A minibinder against an aromatic and acidic surface of a DinB-like protein

This site on the DinB-like domain-containing protein posed a mixed chemical problem. Its helices presented aromatic rings, mostly tyrosines, whose faces suit nonpolar neighbours but whose hydroxyls need water or hydrogen-bond partners. Nearby lay acidic side chains and glycine-containing loops. A binder had to cover the rings without stranding the polar groups around them.

Target sequence: MIKKPRYDEYRPYFATYIDLVPDNADVLQVLKDNQQKTFDFFSSLSNEQAMYTYAEGKWTLKEVLGHMIDTERVFSYRAFVFSREDISLPGFDQDTYINSTDYNNRDILDLAGEYKALREATLYLYRSFSHEQLTRSGVASGNLVNVAALVHMTAGHELYHLNLIEERYQQ

Starting binder sequence: RPMTPEELKEEIRRILEEADGALKAWMRENGMEDALEKIYEALETDDQHEILNALFKLQNVRERYRAAQ

A model of the two together, with the target as the first chain:
């Protein structure tokens, strides 16, 4: 079971996501359970329903899923890298990434399939980490973070967006 | 524990005013007005996630600024 890192092992900005994972939870099981939950929700939508936004200027449900995919690619890539070497990686701008592609022109079932495949690969990667690898760290956009933190951030970021969907997109 | 919205805003303000506003001026000169506007919009909200994302955006731009010097 992958333990939550201590607060001194990462910049406090990441606590926003990490603290959403319950302290006694098995984070890999959280990722697996939420894979099914996220997939079931998005795959149940028609393409018209997936274009819903709750206010002007807010993302459609397709863009929310696209952002979750983008972020998991970045977080799992950072975990992959920092498990192997202690270097600095650039950050990413979530708005630039959404605006540089057209998630709205993609079929929601195709996006849900991509999300599911990505999470499966992420779970293989995260299960492979030794205890020693989980303690390794690097710098992302000037912010200290370790592999265990990135695993928890992946789960916590998804939990944040699932809560946002429930609150704002399912009214 | 997560930083509060006000702690995050204070960090954003601190970065925007570094070196007498040099980063802010550089952003305007380099076509990043949209990013700067998004950051100022986040200062007007109490949504921790929006403020946090604005802070990450600003940190990313600051790294580009420092690399360009």
């Amino acid at each position: 079971m992958i333990k939550k890192p201590r607060y001194d092992e990462y910049r406090p900005y990441f606590a926003t996501y990490i603290d959403l994972v319950p302290d006694n939870a098995d984070v890999l099981q959280v990722l697996k359970d939420n894979q099914q939950k996220t997939f079931d929700f998005f795959s149940s939508l028609s393409n018209e329903q997936a274009m819903y936004t709750y206010a002007e200027g807010k993302w459609t449900l397709k863009e929310v899923l696209g952002h979750m995919i983008d972020t998991e690619r970045v977080f799992s890539y950072r975990a992959f890298v920092f498990s192997r070497e202690d270097i600095s990686l650039p950050g990413f701008d979530q708005d630039t990434y959404i605006n540089s592609t057209d998630y709205n022109n993609r079929d929601i079932l195709d996006l849900a399939g991509e999300y599911k495949a990505l999470r499966e690969a992420t779970l293989y990667l995260y299960r492979s980490f030794s205890h020693e690898q989980l303690t390794r760290s690097g710098v992302a956009s000037g912010n200290l973070v370790n592999v265990a933190a990135l695993v928890h951030m992946t789960a916590g970021h998804e939990l944040y967006h699932l809560n946002l969907i429930e609150e704002r997109y399912q009214q | 524990r997560p930083m509060t919205p006000e702690e995050l805003k204070e960090e954003i303000r601190r970065i925007l005013e570094e070196a007498d506003g040099a980063l802010k001026a550089w952003m305007r000169e380099n076509g990043m007005e949209d990013a700067l506007e998004k950051i100022y919009e986040a200062l007007e909200t109490d949504d921790q996630h929006e403020i946090l994302n604005a802070l990450f955006k600003l940190q990313n731009v600051r790294e580009r600024y420092r690399a360009a010097q």

All structures and effects described here came from computation, not from experiment. The 69-residue binder met the target mainly through its fourth helix, with further contacts from its N-terminal loop and its first and third helices. Each mutant was made from the working design, meaning the best design at that point, and was compared with it. Mutations always refer to the binder.

(1) K57R probably left the binder holding the target less tightly, according to the prediction, and was not kept. In the fourth helix, K57 had packed against target D93 and formed salt bridges with D93 and D95. The mutant could not be placed reliably on the target. Since arginine preserved the charge, the size or geometry of the charged group seemed to matter too.

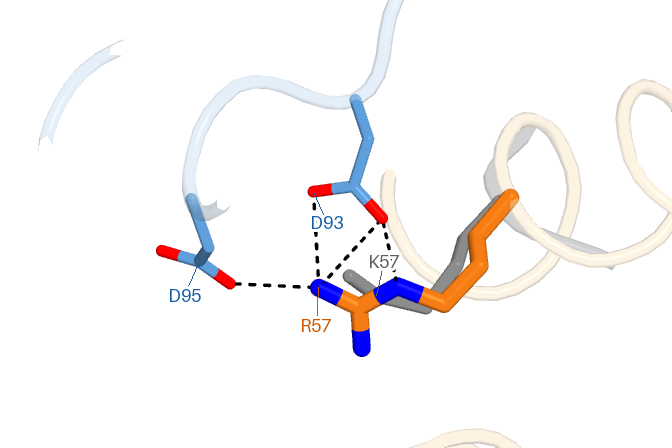
Binder mutation K57R beside target D93 and D95, with the old side chain in gray, the new one in orange and target residues in blue. Dashes in these pictures mark polar contacts in a single prediction; the text follows the consensus of the predictions, so the two can differ.

(2) E63H, within the binding region, was predicted to disfavor binding and was set aside. E63, late in the fourth helix, had rested against S141 in a target loop. No dependable arrangement emerged for the mutant, but a largely neutral ring may have suited this polar loop less well than a carboxylate.

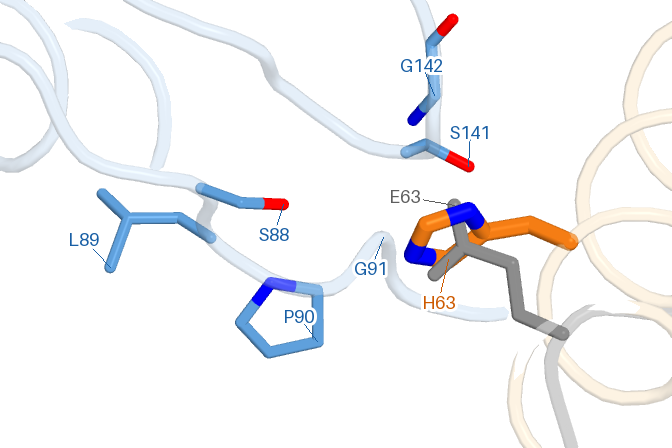
Binder mutation E63H near target P90, G91, S141 and G142.

(3) Relative to the working design, N53E made the predicted interaction neither stronger nor weaker. The glutamate packed against target Q94, as the asparagine had, and added a hydrogen bond to target Y17. The cost of partly desolvating a charge may have offset that bond. The binder retained N53.

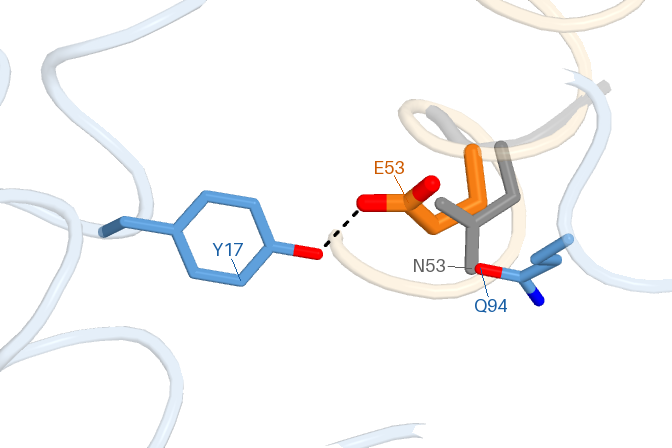
Binder mutation N53E with target Y17 and Q94.

(4) H49F was expected to leave the binder far less tightly bound and was discarded. Near the start of the fourth helix, H49 had both packed against and hydrogen-bonded to target Y17 and Y160. The mutant's position was uncertain, but phenylalanine offered a ring without hydrogen-bonding atoms, which suggested that these tyrosines needed a polar partner here.

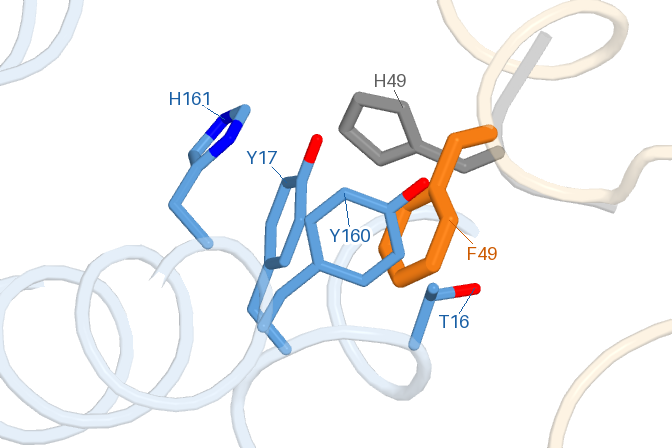
Binder mutation H49F, overlaid on the earlier pose, near target Y17 and Y160.

(5) H49R, at the same point in the interface, strongly disfavored modelled binding and was also dropped. No convincing complex showed what replaced the histidine's contacts with target Y17 and Y160. Arginine can donate hydrogen bonds, so polarity alone appeared insufficient, and its length or positive charge may have been the obstacle.

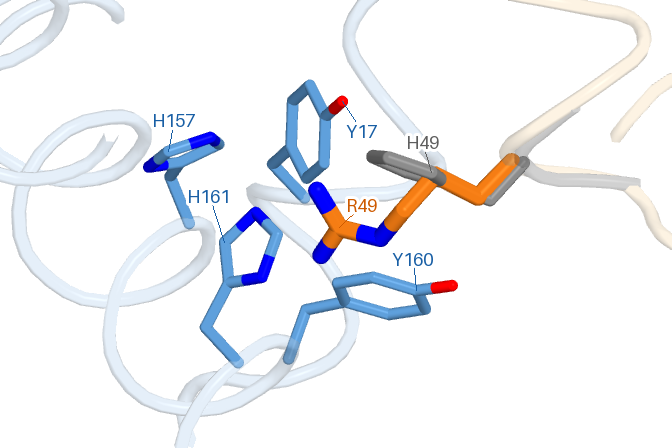
Binder mutation H49R, overlaid on the earlier pose, with target Y17, H157, Y160 and H161.

(6) Compared with the working design, K38I, L55K and Q59V together made the computed interaction much weaker, and none was retained. K38, in the binder's third helix, had formed a salt bridge with target D95. In the fourth, L55 had lain against target Y13 and Q59 had hydrogen-bonded to target N143. Each mutation removed the chemistry behind one of these contacts, and this mutant, which lacked a reliable pose, could not separate their effects.

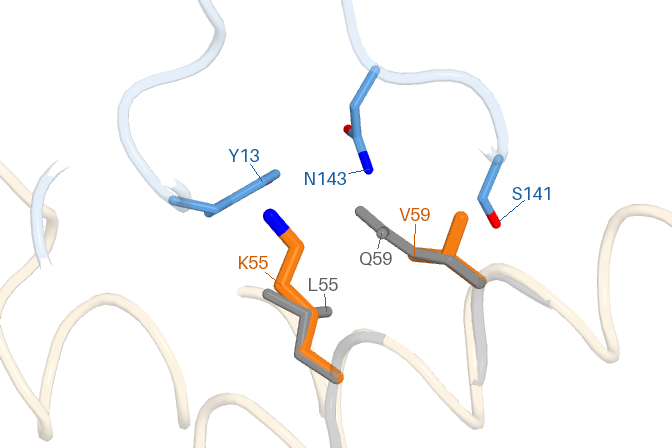
Binder mutations Q59V and L55K, overlaid on the earlier pose, near target Y13, S141 and N143.

(7) L55K alone was predicted to leave the binder gripping the target far less tightly, so L55 stayed. Although the new contacts could not be established, a charged lysine was plausibly a poor substitute for leucine against the ring of target Y13. This mutation could have accounted for the preceding loss, though that did not show K38I or Q59V to be harmless.

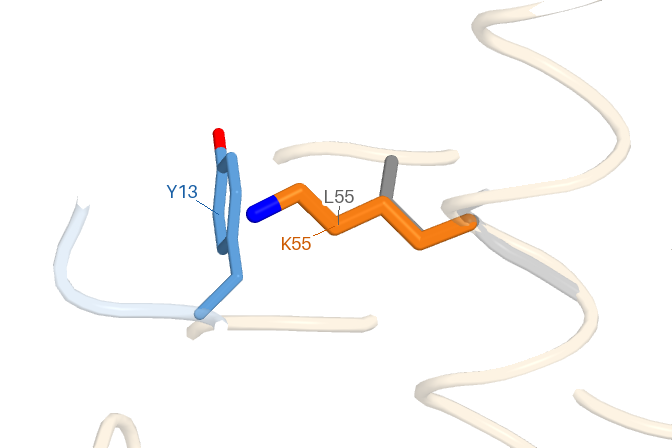
Binder mutation L55K, overlaid on the earlier pose, beside target Y13.

(8) K57Y, on the binding face, heavily disfavored predicted binding and was rejected. The model settled on no clear complex, but tyrosine could not have reproduced the lysine's salt bridges to target D93 and D95. The loss exceeded that with arginine, consistent with this acidic pair preferring a positive charge, and lysine in particular.

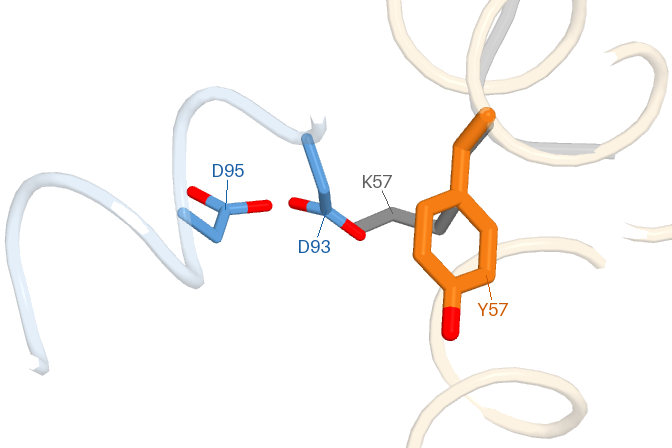
Binder mutation K57Y, overlaid on the earlier pose, with target D93 and D95.

(9) Against the working design, E11F, L52T and Q59R made the modelled interaction far weaker and were not carried forward. E11, in the binder's first helix, had hydrogen-bonded to target Y13, and Q59 to target N143, while L52 had packed against target Y13, T16 and Y17. A smaller, more polar threonine may have covered that patch poorly, but the mutant's placement was doubtful and no mutation could be singled out.

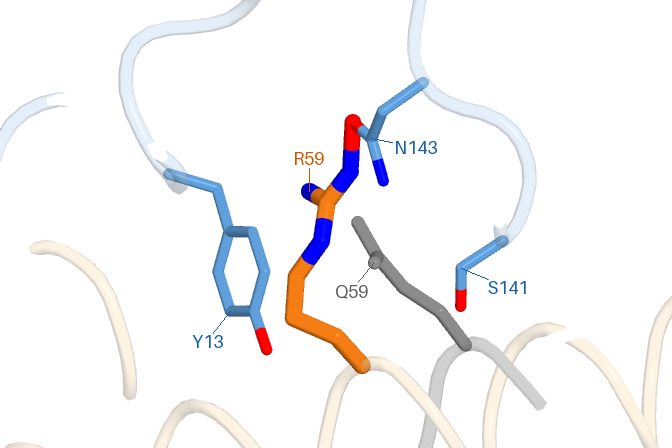
Binder mutation Q59R near target Y13, S141 and N143.

(10) M3Y, F56I and Q59R probably left the binder much more loosely bound, as computed, and were abandoned. M3, in the binder's N-terminal loop, had touched target P12 and Y13, and F56 had sat against target Y13 and F14. Without a trustworthy pose, the loss of aromatic packing was only one possible cause. Q59R again replaced the partner of target N143, but was not examined alone.

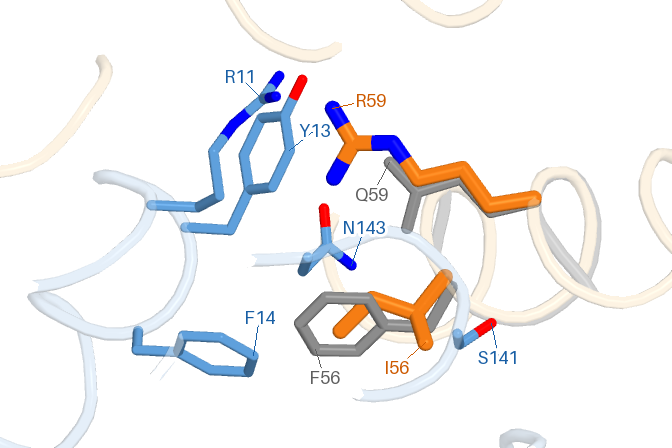
Binder mutations F56I and Q59R, overlaid on the earlier pose, near target Y13, F14 and N143.

(11) R1K, Q48M and L52A within the binding region were predicted to disfavor binding, leaving the working design unchanged. Binder R1 had made a backbone hydrogen bond to target Y7, and Q48 had only grazed target T16. The mutant's contacts were unresolved. Alanine removed most of the side chain with which L52 had covered target Y13, T16 and Y17, a plausible but unproven source of the loss.

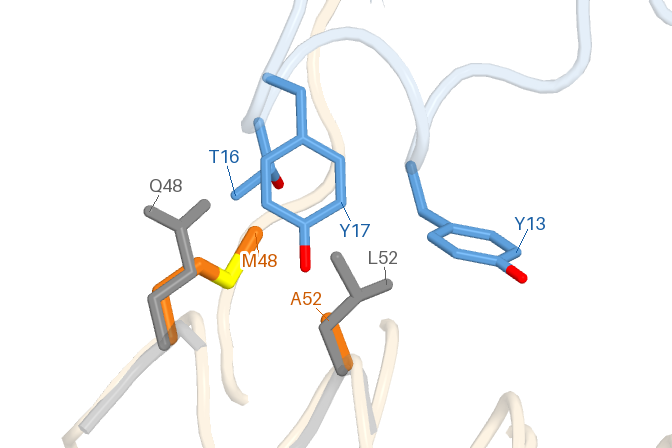
Binder mutations L52A and Q48M with target Y13, T16 and Y17.

(12) Relative to the working design, V61A made the predicted interaction stronger, and this mutant took its place. Neither valine nor alanine at this fourth-helix position touched the target consistently, but the adjacent binder residue N60 gained packing against target F92. The effect was presumably indirect: alanine favors helices more than the β-branched valine does, and may have let this segment settle against the target loop.

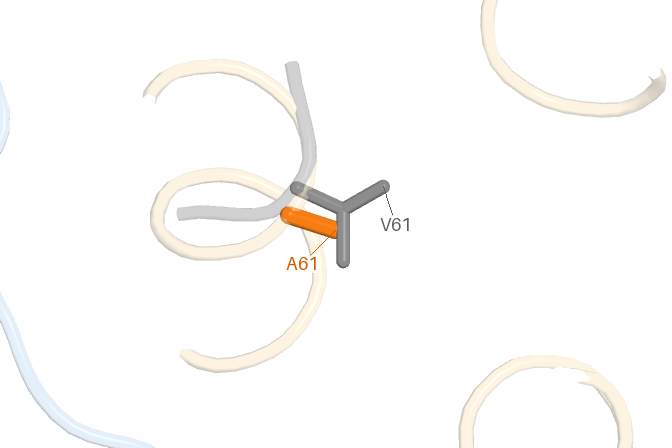
Binder mutation V61A, with no target residue close enough to be drawn.

(13) E63D was expected to leave the binder holding the target more tightly, and it joined V61A in the working design. In the V61A background, E63 had packed against target S141 and hydrogen-bonded to the backbone of target G91. The aspartate instead hydrogen-bonded to S141, while binder L52 lost its packing against target Y17. Taken with E63H, this suggested that a short carboxylate suited the serine and its surroundings.

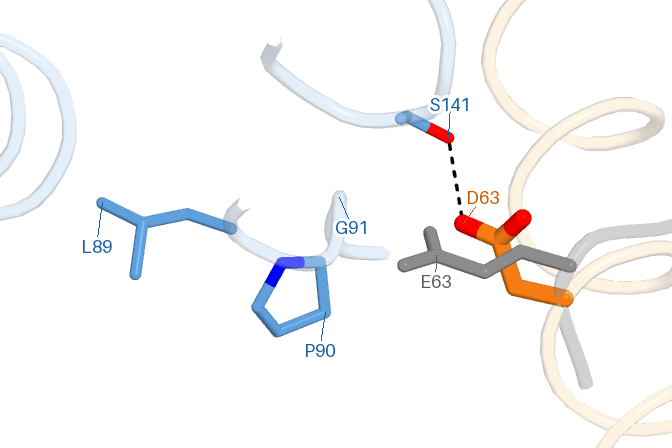
Binder mutation E63D with target L89, P90, G91 and S141.

(14) H49D, L58A and Q59F, all within the main binding helix, together favored modelled binding and were carried forward. D49 kept the hydrogen bond and packing with target Y160 but gave up those with Y17. F59 exchanged the glutamine's hydrogen bond to target N143 for packing against target Y13, and position 58 made no lasting contact before or after. Elsewhere, binder D47 gained a salt bridge to target R168, N53 gained a hydrogen bond to target D95, and L52 shifted from target Y13 back to Y17. Binder L8 also left Y13, and Q48 lost a hydrogen bond to target T16. A compact polar group at 49 and another ring beside Y13 may have seated the helix better, although no single mutation could be credited.

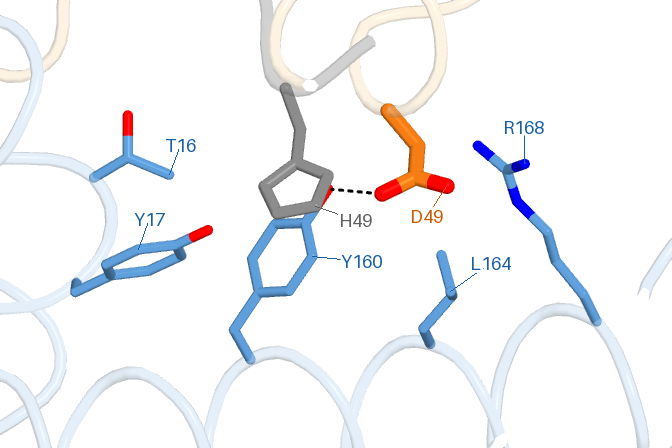
Binder mutation H49D among target T16, Y17, Y160, L164 and R168.

(15) Compared with the working design, R1G, E50D and F56M made the computed interaction neither stronger nor weaker, and were not adopted. Binder residue 1 only brushed the target in either form, and D50 preserved the salt bridge to target K58. M56 still met target Y13 but lost the phenylalanine's packing with F14 and Y17. A new salt bridge from binder E11 to target R11, and packing of binder L52 against target Y160, may have compensated.

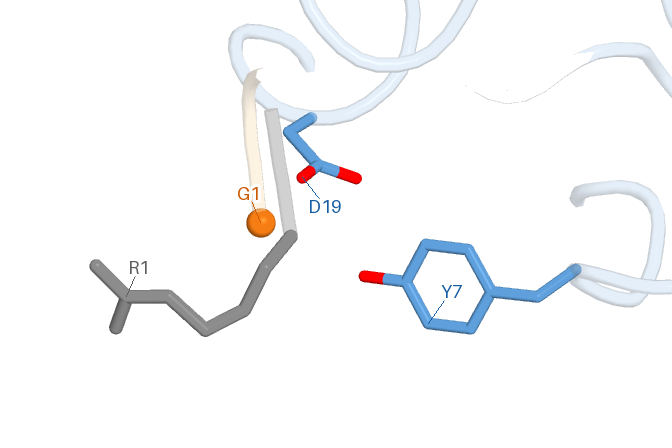
Binder mutation R1G near target Y7 and D19.

(16) D49K, L52V and K57N were predicted to leave the binder far less tightly attached and were discarded. D49K reversed the charge of the residue bonded to target Y160, L52V shortened the side chain against target T16 and Y17, and K57N removed the charge paired with target D93 and D95. No credible binding mode emerged. The result agreed with the earlier sensitivity of positions 49 and 57, without apportioning the loss.

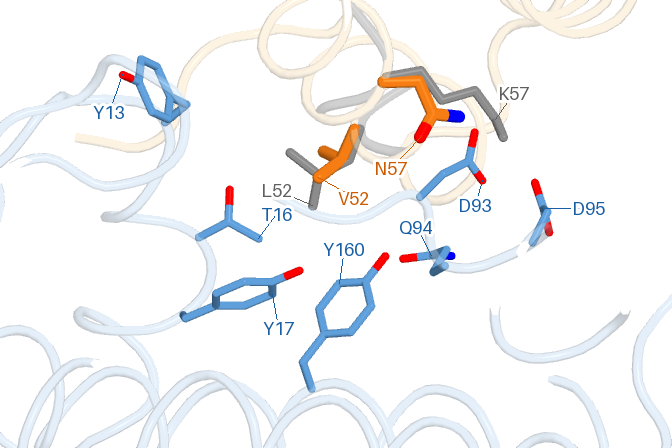
Binder mutations K57N and L52V, overlaid on the earlier pose, near target T16, Y17, D93 and D95.

The best design overall was mutant 14, which carried H49D, L58A, Q59F, V61A and E63D. It was predicted to bind far better than the starting design, and its interface was modelled with confidence.

Final binder sequence: RPMTPEELKEEIRRILEEADGALKAWMRENGMEDALEKIYEALETDDQDEILNALFKAFNARDRYRAAQ

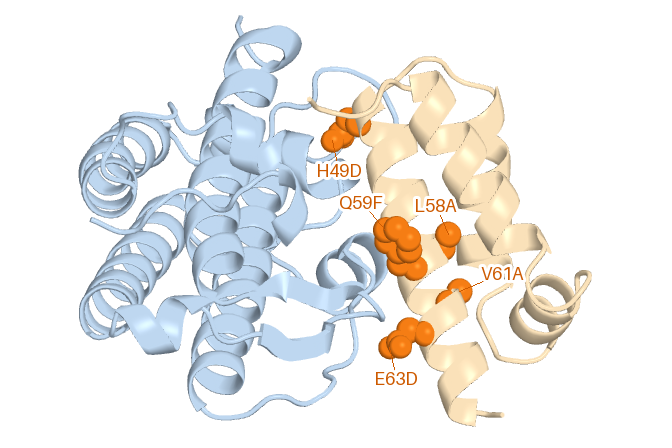
The whole final complex, with the target in pale blue, the binder in pale orange and the side chains that differ from the start as orange spheres.

Taken together, the predictions favored a binding helix with a nonpolar centre and polar flanks. Binder L52, L55, F56 and F59 covered the target patch of Y13, F14, T16 and Y17, which binder P2 and M3 also approached from the N-terminal loop. Around this centre, the favored design placed lysine at 57 against target D93 and D95, and acids at 47 and 50 against target R168 and K58. It used short carboxylates at 49 and 63, beside target Y160 and S141, while binder N53 met target Q94 and D95, and N60 and R64 met the target loop at F92 and G91. Alanine was preferred to valine at 61, away from direct contact. Only the gains at 61 and 63 were isolated, with D49, A58 and F59 supported as a set.

The predictions argued against lysine at 55, arginine or tyrosine at 57, phenylalanine or arginine at 49, and histidine at 63. Smaller residues at 52 appeared only in combinations, all predicted to bind more weakly. The modelled target thus favored ample hydrophobic cover for its aromatic patch, bordered by polar side chains matched to their partners in length as well as charge.